# Tuning a minibinder against an IrrE N-terminal-like domain

The target is an IrrE N-terminal-like domain-containing protein from Actinomycetota, and the sequence shown may be just one domain of it. Its site spans a helical surface of nonpolar and charged side chains, several strands and the neighbouring loops.

Target sequence: MSLPRGFKAHAEREAVRLRKEMGLQSSAPVDVAQLAEHLQMKVVGADKLVDIERLHELERIQAFAFSAATFEIAGRLFIVLNPVRSPGRLASDVAHEVAHRLLDHQLSEVREIEGIPFRTCKPDEEEQATAFGGTLLLPRPLLTAAAYQGWGPDEIAKRYNVTTEMARYRYNSTGVARQVKAKTG

The binder has 64 residues, forming three helices with a long loop between the second and third.

Starting binder: MTLKEELDKLLDEFLKMLKEGTLSEKKLDEFMAKFYSIVDKFGIRFIHGFINFEDFIEEIKKQR

Structure prediction before any mutation:
Amino acid sequence: MSLPRGFKAHAEREAVRLRKEMGLQSSAPVDVAQLAEHLQMKVVGADKLVDIERLHELERIQAFAFSAATFEIAGRLFIVLNPVRSPGRLASDVAHEVAHRLLDHQLSEVREIEGIPFRTCKPDEEEQATAFGGTLLLPRPLLTAAAYQGWGPDEIAKRYNVTTEMARYRYNSTGVARQVKAKTG
Amino acid sequence: MTLKEELDKLLDEFLKMLKEGTLSEKKLDEFMAKFYSIVDKFGIRFIHGFINFEDFIEEIKKQR
């Protein structure tokens, strides 16, 4: 994991700040579409752009080929997601794109194909967006409150509509279970 | 034709390459160029996306 110094603390502060701006408690879950809208981004399904059967076929053949992308249309930002993925995965995909926006990740590598230049994100920026997005969905105040309720990762995933993988990673890596146990024991 | 019709056709070509195992880094670049050309025609600007794009290229390299 190659995250800059202070990255985790910064991500936690942003998750709390955004909740406050949206009128939510620091421990509250966030609706990813409302989070995106707060940041002037609109979430739409890729089935508005291509036939849904082709998206199903692509996901069946190569599950990693398409998750989400951000486009500008008439001056507005759109997060286009692959609607055939599970609800928890869709939340992660939106949070990932939101993270790119908040971290001011720009396409930084220039490639040229048949005379057309374009840029792609760096691999470490993708790692950062994933880590930041997970923190946006499951910040420490939310996880601490869940731990006091006696909820583990499976219950957190179910209640907050995120993947079990994300819930487990966030729950274990923050150490909230140990923290809560120490204070109640 | 319409944006949807052009994208559906492009995606069909991509799916064919995946099924036949003929997708390469060069073919992926050609696909992206066509994609950009299509969306540019309709006033759409790509900002960032395709989660795991680097992972997708790495997977293609492993198959070589």

All structures and binding outcomes here come from computation, not measurement. Each mutant is made from, and compared with, the reference, meaning the best design so far. Residues belong to the binder unless labelled as the target's.

## 1. H48T

Q: True or false: H48T would boost the binder's predicted affinity.

A: False; predicted affinity stays about level, and the starting design remains the reference. In the loop, threonine keeps histidine's backbone hydrogen bond to target T70, a hydrogen bond to target E97 and contact with target H100. These may be why losing contact with target L107 costs little.

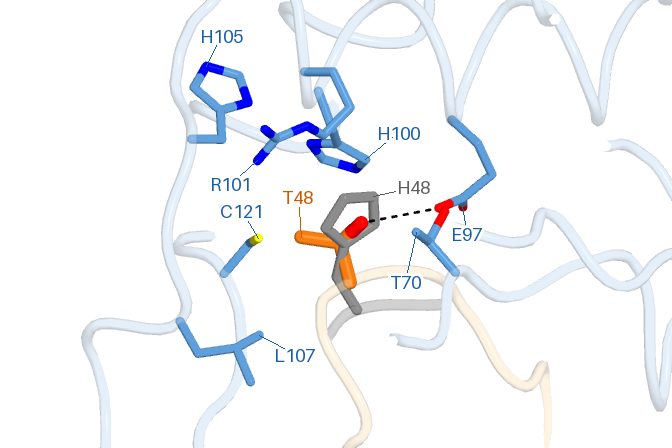
H48T near target T70, E97 and H100, with the old side chain gray, the new one orange and target residues blue. Here and below, any dashes link polar atoms that lie close in one sampled model; some don't hold up in repeat predictions, and the text doesn't count them.

## 2. D29N/G43I/F50V

Q: If D29N/G43I/F50V were made, would predicted binding suffer?

A: Yes, predicted binding would suffer badly, so the mutant is dropped. In the reference, F50 rests against target F66 and shares a backbone hydrogen bond with target A68, while D29 and G43 hardly reach the target. The mutant cannot be placed reliably, leaving the cause unclear.

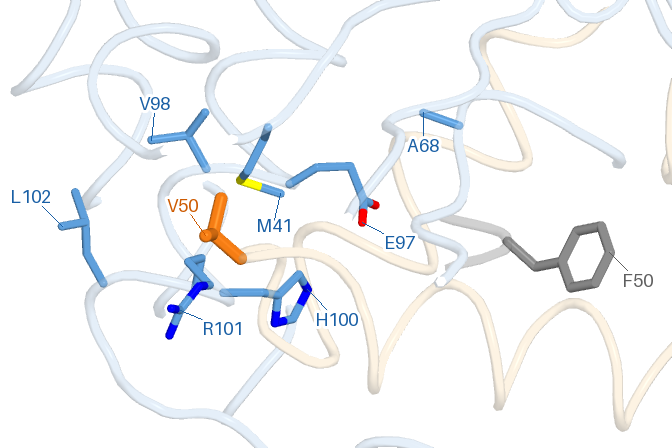
F50V with target A68, E97 and H100.

## 3. K4I/L18I/K19R

Q: Is K4I/L18I/K19R expected to increase affinity?

A: No; a decrease is expected, and the reference stands. In its first helix, K4 lies against target L49 and V50, L18 and K19 meet target I61, and K19 forms a salt bridge with target E57. The substitutions may disturb this fit, but there is no dependable model of the complex to show how.

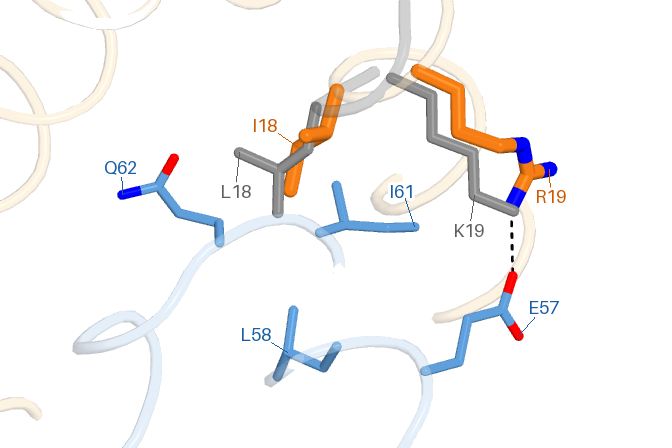
K19R and L18I beside target E57, L58 and I61.

## 4. D8N/H48T/G49Q/I51F

Q: Hypothetically, would D8N/H48T/G49Q/I51F make modelled binding worse or better?

A: Better, by prediction, and this mutant becomes the reference. N8 gives up aspartate's salt bridge with target R54 but adds a hydrogen bond to target D51, where a neutral amide plausibly avoids repulsion between two acids. Position 51 moves from target S67 and H96 to target A65 and F66. T48 keeps the bonds to target T70 and E97, and Q49 only grazes the surface. H48T alone changes little, so the gain probably involves the other substitutions, though none is isolated.

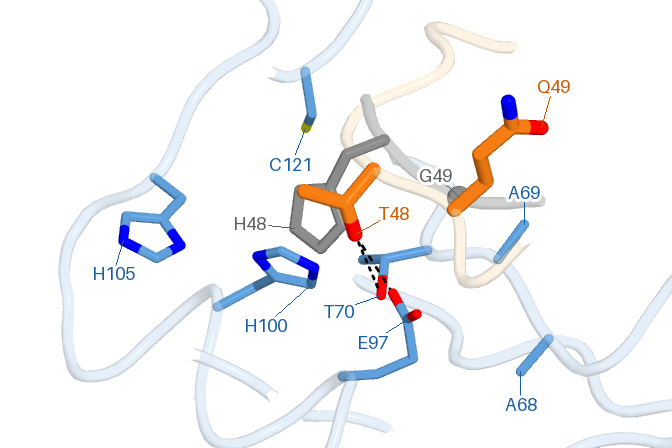
H48T and G49Q among target T70, E97, H100 and C121.

## 5. D29V

Q: Evaluate the effect of D29V on computed affinity.

A: Computed affinity increases, and D29V is carried forward. In the second helix, aspartate pairs with target R111 and touches target I113. Valine loses the salt bridge but nestles against target I113, I116 and F118, suggesting that covering this nonpolar patch is worth more than the charge pair.

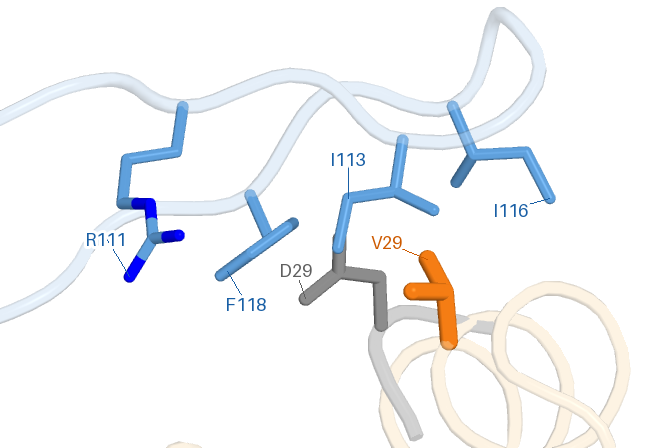
D29V with target R111, I113, I116 and F118.

## 6. A33S

Q: Say what A33S does to the modelled interaction.

A: Nothing notable; the modelled interaction holds, and A33 stays. Neither residue makes lasting contact with the target from this second-helix position, so the added hydroxyl presumably has little to offer. A new contact between M32 and target F118 brings no evident benefit.

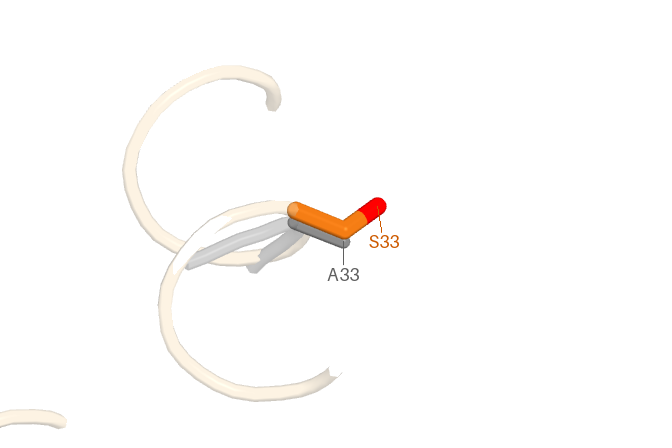
A33S, with no target residue close enough to draw.

## 7. L7F/L15K/E25F/K26I

Q: True or false: L7F/L15K/E25F/K26I would boost predicted affinity.

A: False; predicted affinity falls sharply, and the reference is unchanged. There, L7 meets target L49 and V50, L15 lies along target R54, E57 and L58, K26 touches target E114, and E25 is peripheral. Putting lysine's charge beside target R54 and L58 could be costly, but the mutant has no reliable bound structure and no single substitution can be blamed.

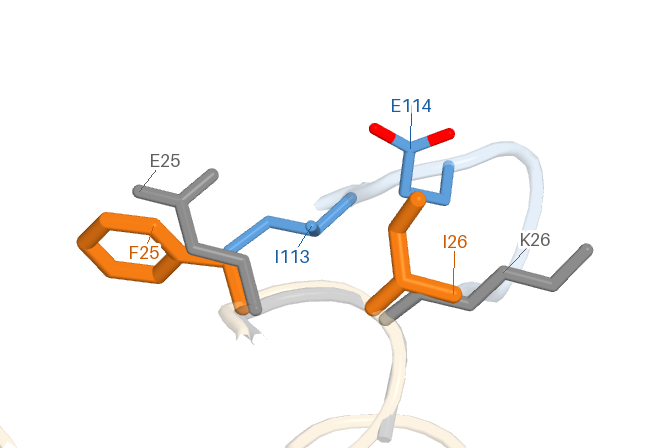
E25F and K26I near target I113 and E114.

## 8. K4Y

Q: If K4Y were made, would predicted binding suffer?

A: No, it is predicted to hold steady, and K4 stays. Tyrosine keeps contact with target L49 and V50 and adds target K48, but loses the salt bridge to target D51 and the hydrogen bond to the backbone of target D47. Extra packing may offset the lost polar contacts.

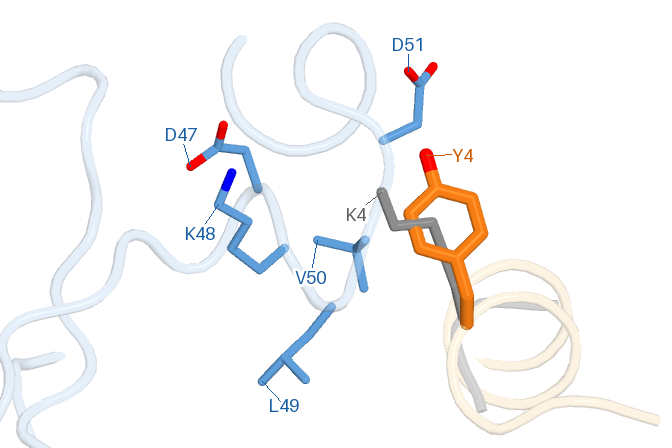
K4Y beside target D47, K48, L49, V50 and D51.

## 9. L7K/E54I/D55R

Q: Is L7K/E54I/D55R expected to increase affinity?

A: No; a large decrease is expected, and the mutant is discarded. L7K puts a charge where leucine meets nonpolar target L49 and V50, E54I removes a salt bridge with target R111, and D55R reverses a charge near target Q62 and F64. Any could contribute, and no trustworthy bound arrangement emerges to separate them.

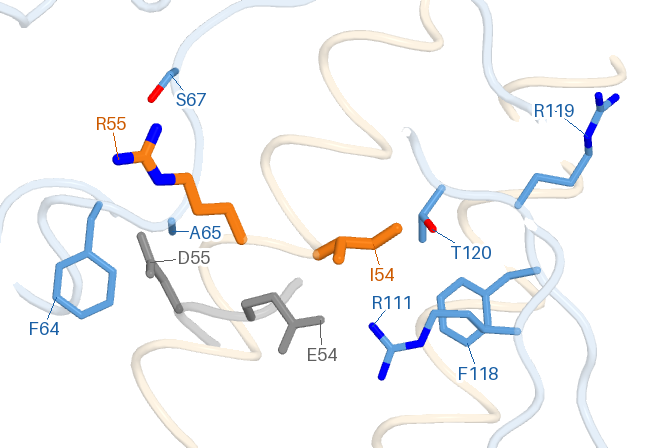
D55R and E54I with target F64, A65 and R111.

## 10. I47V

Q: Hypothetically, would I47V make modelled binding worse or better?

A: Neither better nor worse in the model, so I47 remains. Valine preserves the backbone hydrogen bonds to target T70 and L107 and still leans on target T70. The missing methyl group seems dispensable.

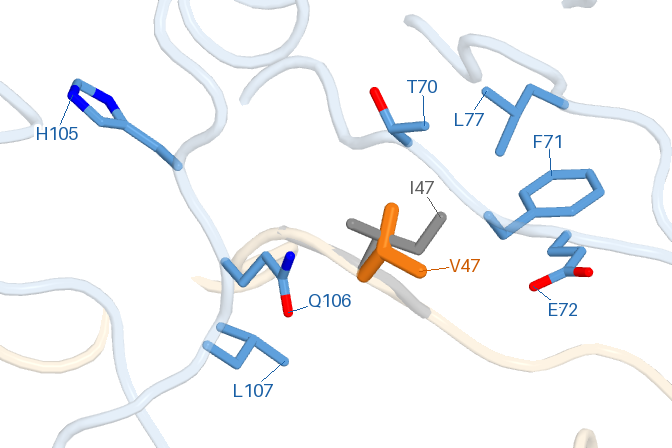
I47V alongside target T70, F71 and L107.

## 11. L3V/G43S/I44F/F46Y

Q: Evaluate the effect of L3V/G43S/I44F/F46Y on computed affinity.

A: Computed affinity decreases, and the reference stands. F44 adds contact with target L49, while Y46 keeps target F71 but exchanges target A69 and V80 for target L107. V3 and S43 remain marginal. Further along, N52 loses its backbone hydrogen bond to target A65, so the bulkier residues may shift the loop, although their effects cannot be separated.

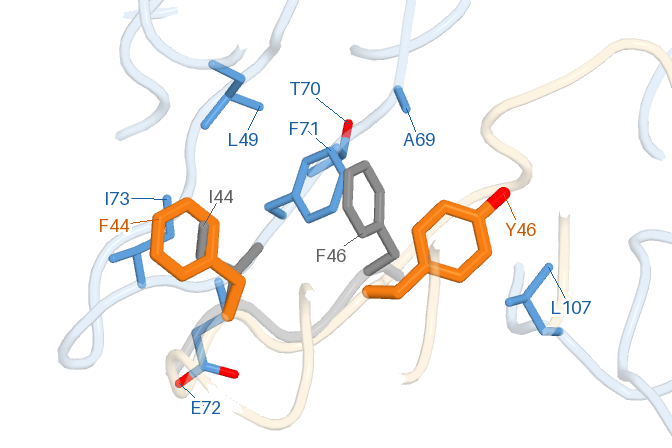
F46Y and I44F near target L49, F71, I73 and L107.

## 12. I47L

Q: Say what I47L does to the modelled interaction.

A: Nothing notable; the interaction is predicted to hold, and I47 again stays. Leucine loses the backbone bond to target L107 but keeps both the backbone bond and the packing with target T70. Together with I47V, this suggests that the exact aliphatic shape matters little here.

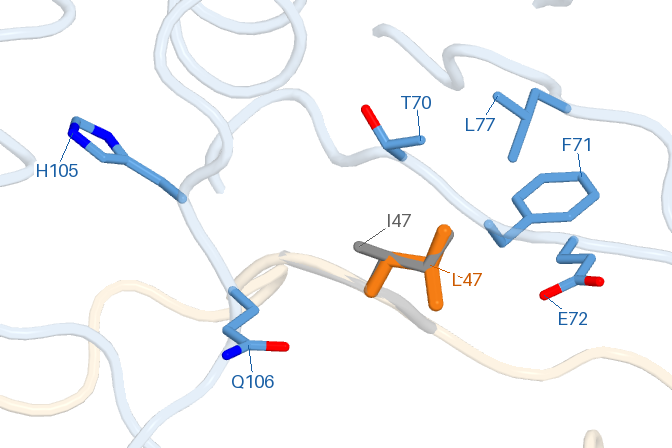
I47L alongside target T70, F71 and E72.

## 13. L3Q/F46A/F50L/D55S

Q: True or false: L3Q/F46A/F50L/D55S would boost predicted affinity.

A: False; predicted affinity stays roughly level, and nothing is adopted. Of phenylalanine's partners, A46 keeps only target F71. L50 trades target V80 for target F71, S55 gains hydrogen bonds to target Q62, and Q3 stays at the fringe. Either the two aromatic rings contribute little or the new contacts compensate.

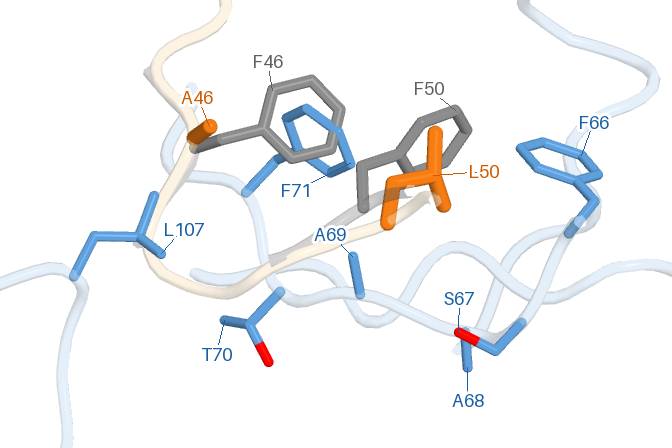
F50L and F46A with target F66, A69 and F71.

## 14. L7F/F56Y/E59D

Q: If L7F/F56Y/E59D were made, would predicted binding suffer?

A: Yes, predicted binding would suffer, so the reference is kept. F7 still meets target L49 and V50, Y56 still meets target Q62 and A65, and D59 replaces packing against target Q62 with a hydrogen bond. These contacts do not explain the decline. Losses elsewhere might: V29 leaves target F118, and N52 loses its backbone bond to target A65.

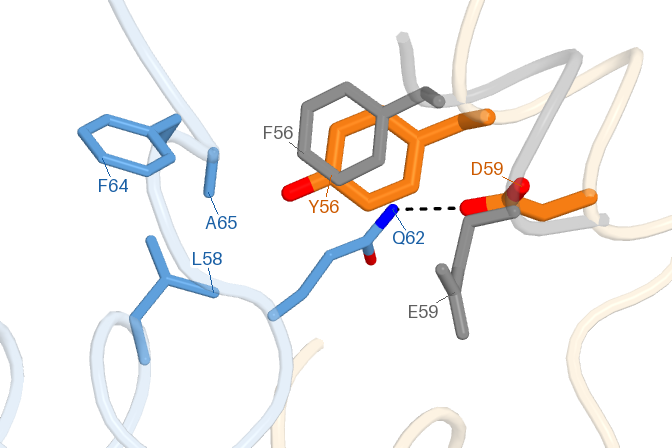
F56Y and E59D beside target Q62, F64 and A65.

## 15. L15M

Q: Is L15M expected to increase affinity?

A: Yes, an increase is expected, and L15M joins the reference. Methionine retains leucine's contacts with target R54, E57 and L58 and also reaches target I61. Its longer, flexible, uncharged side chain probably fits this helical surface more fully.

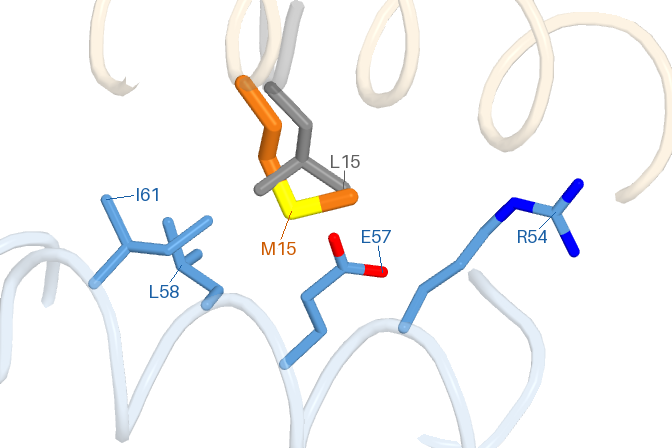
L15M against target R54, E57, L58 and I61.

## 16. L3F

Q: Hypothetically, would L3F make modelled binding worse or better?

A: Worse, according to the prediction, so L3 stays. Phenylalanine presses against target L49, which leucine only brushes, but the distant N52 loses its hydrogen bonds to the backbone of target F64 and A65. Accommodating the ring may shift the binder at the loop's expense.

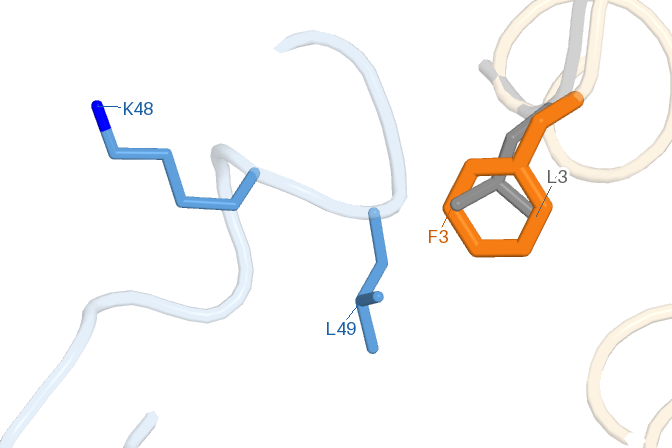
L3F next to target K48 and L49.

## 17. F46Q/F50G/D55I

Q: Evaluate the effect of F46Q/F50G/D55I on computed affinity.

A: Computed affinity increases, and all three substitutions are kept. Q46 holds on to target F71 and exchanges target A69 and V80 for target L107. G50 sheds phenylalanine's packing but keeps its backbone bond to target S67, and position 55 moves from target F64 to target Q62. F35 and Y36 gain contact with target F71 and L107, respectively. A slimmer loop may let the second helix settle closer, but the credit belongs to the set.

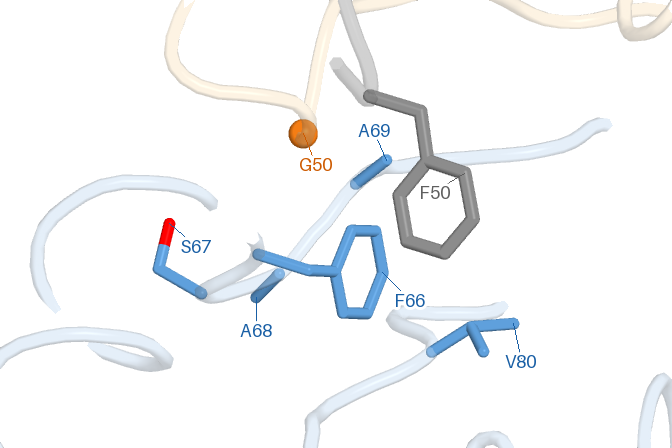
F50G with target F66, S67, A69 and V80.

## What this target wants

The best design overall is mutant 17, carrying D8N/L15M/D29V/F46Q/H48T/G49Q/F50G/I51F/D55I. It is predicted to bind far better than the starting design, with a confidently modelled interface.

Final binder: MTLKEELNKLLDEFMKMLKEGTLSEKKLVEFMAKFYSIVDKFGIRQITQGFNFEIFIEEIKKQR

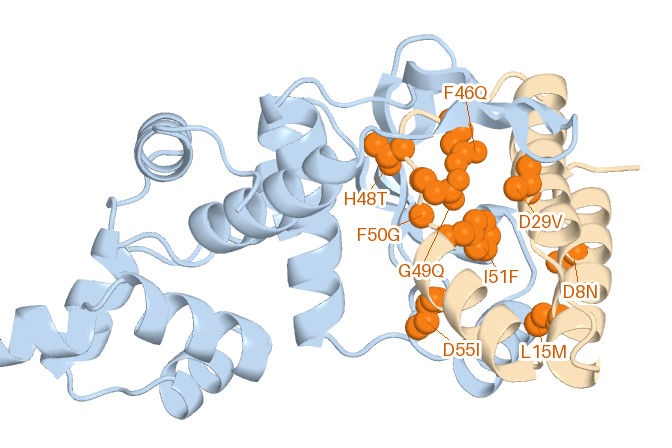
The final complex, with the target pale blue, the binder pale orange and side chains that differ from the start as orange spheres.

On the first helix, the predictions favor nonpolar L7, L11, M15 and L18 along target L49, V50, L58 and I61. Polar partners flank them: K4 and N8 for target D51, D12 for target R54, and K19 for target E57. On the second helix, they favor valine over aspartate at position 29, facing target I113, I116 and F118.

The loop appears to rely largely on its backbone, with R45, I47, T48, G50 and N52 bonding along the stretch from target A65 to E72. Position 47 accepts isoleucine, valine or leucine, position 48 accepts histidine or threonine as a partner for target E97, and positions 46 and 50 need not be aromatic.

The predictions disfavor phenylalanine at position 3 and changes that cost N52 its backbone bond to target A65. Lysine at position 7 or 15 and phenylalanine at position 7 also look best avoided, though each is seen only alongside other substitutions.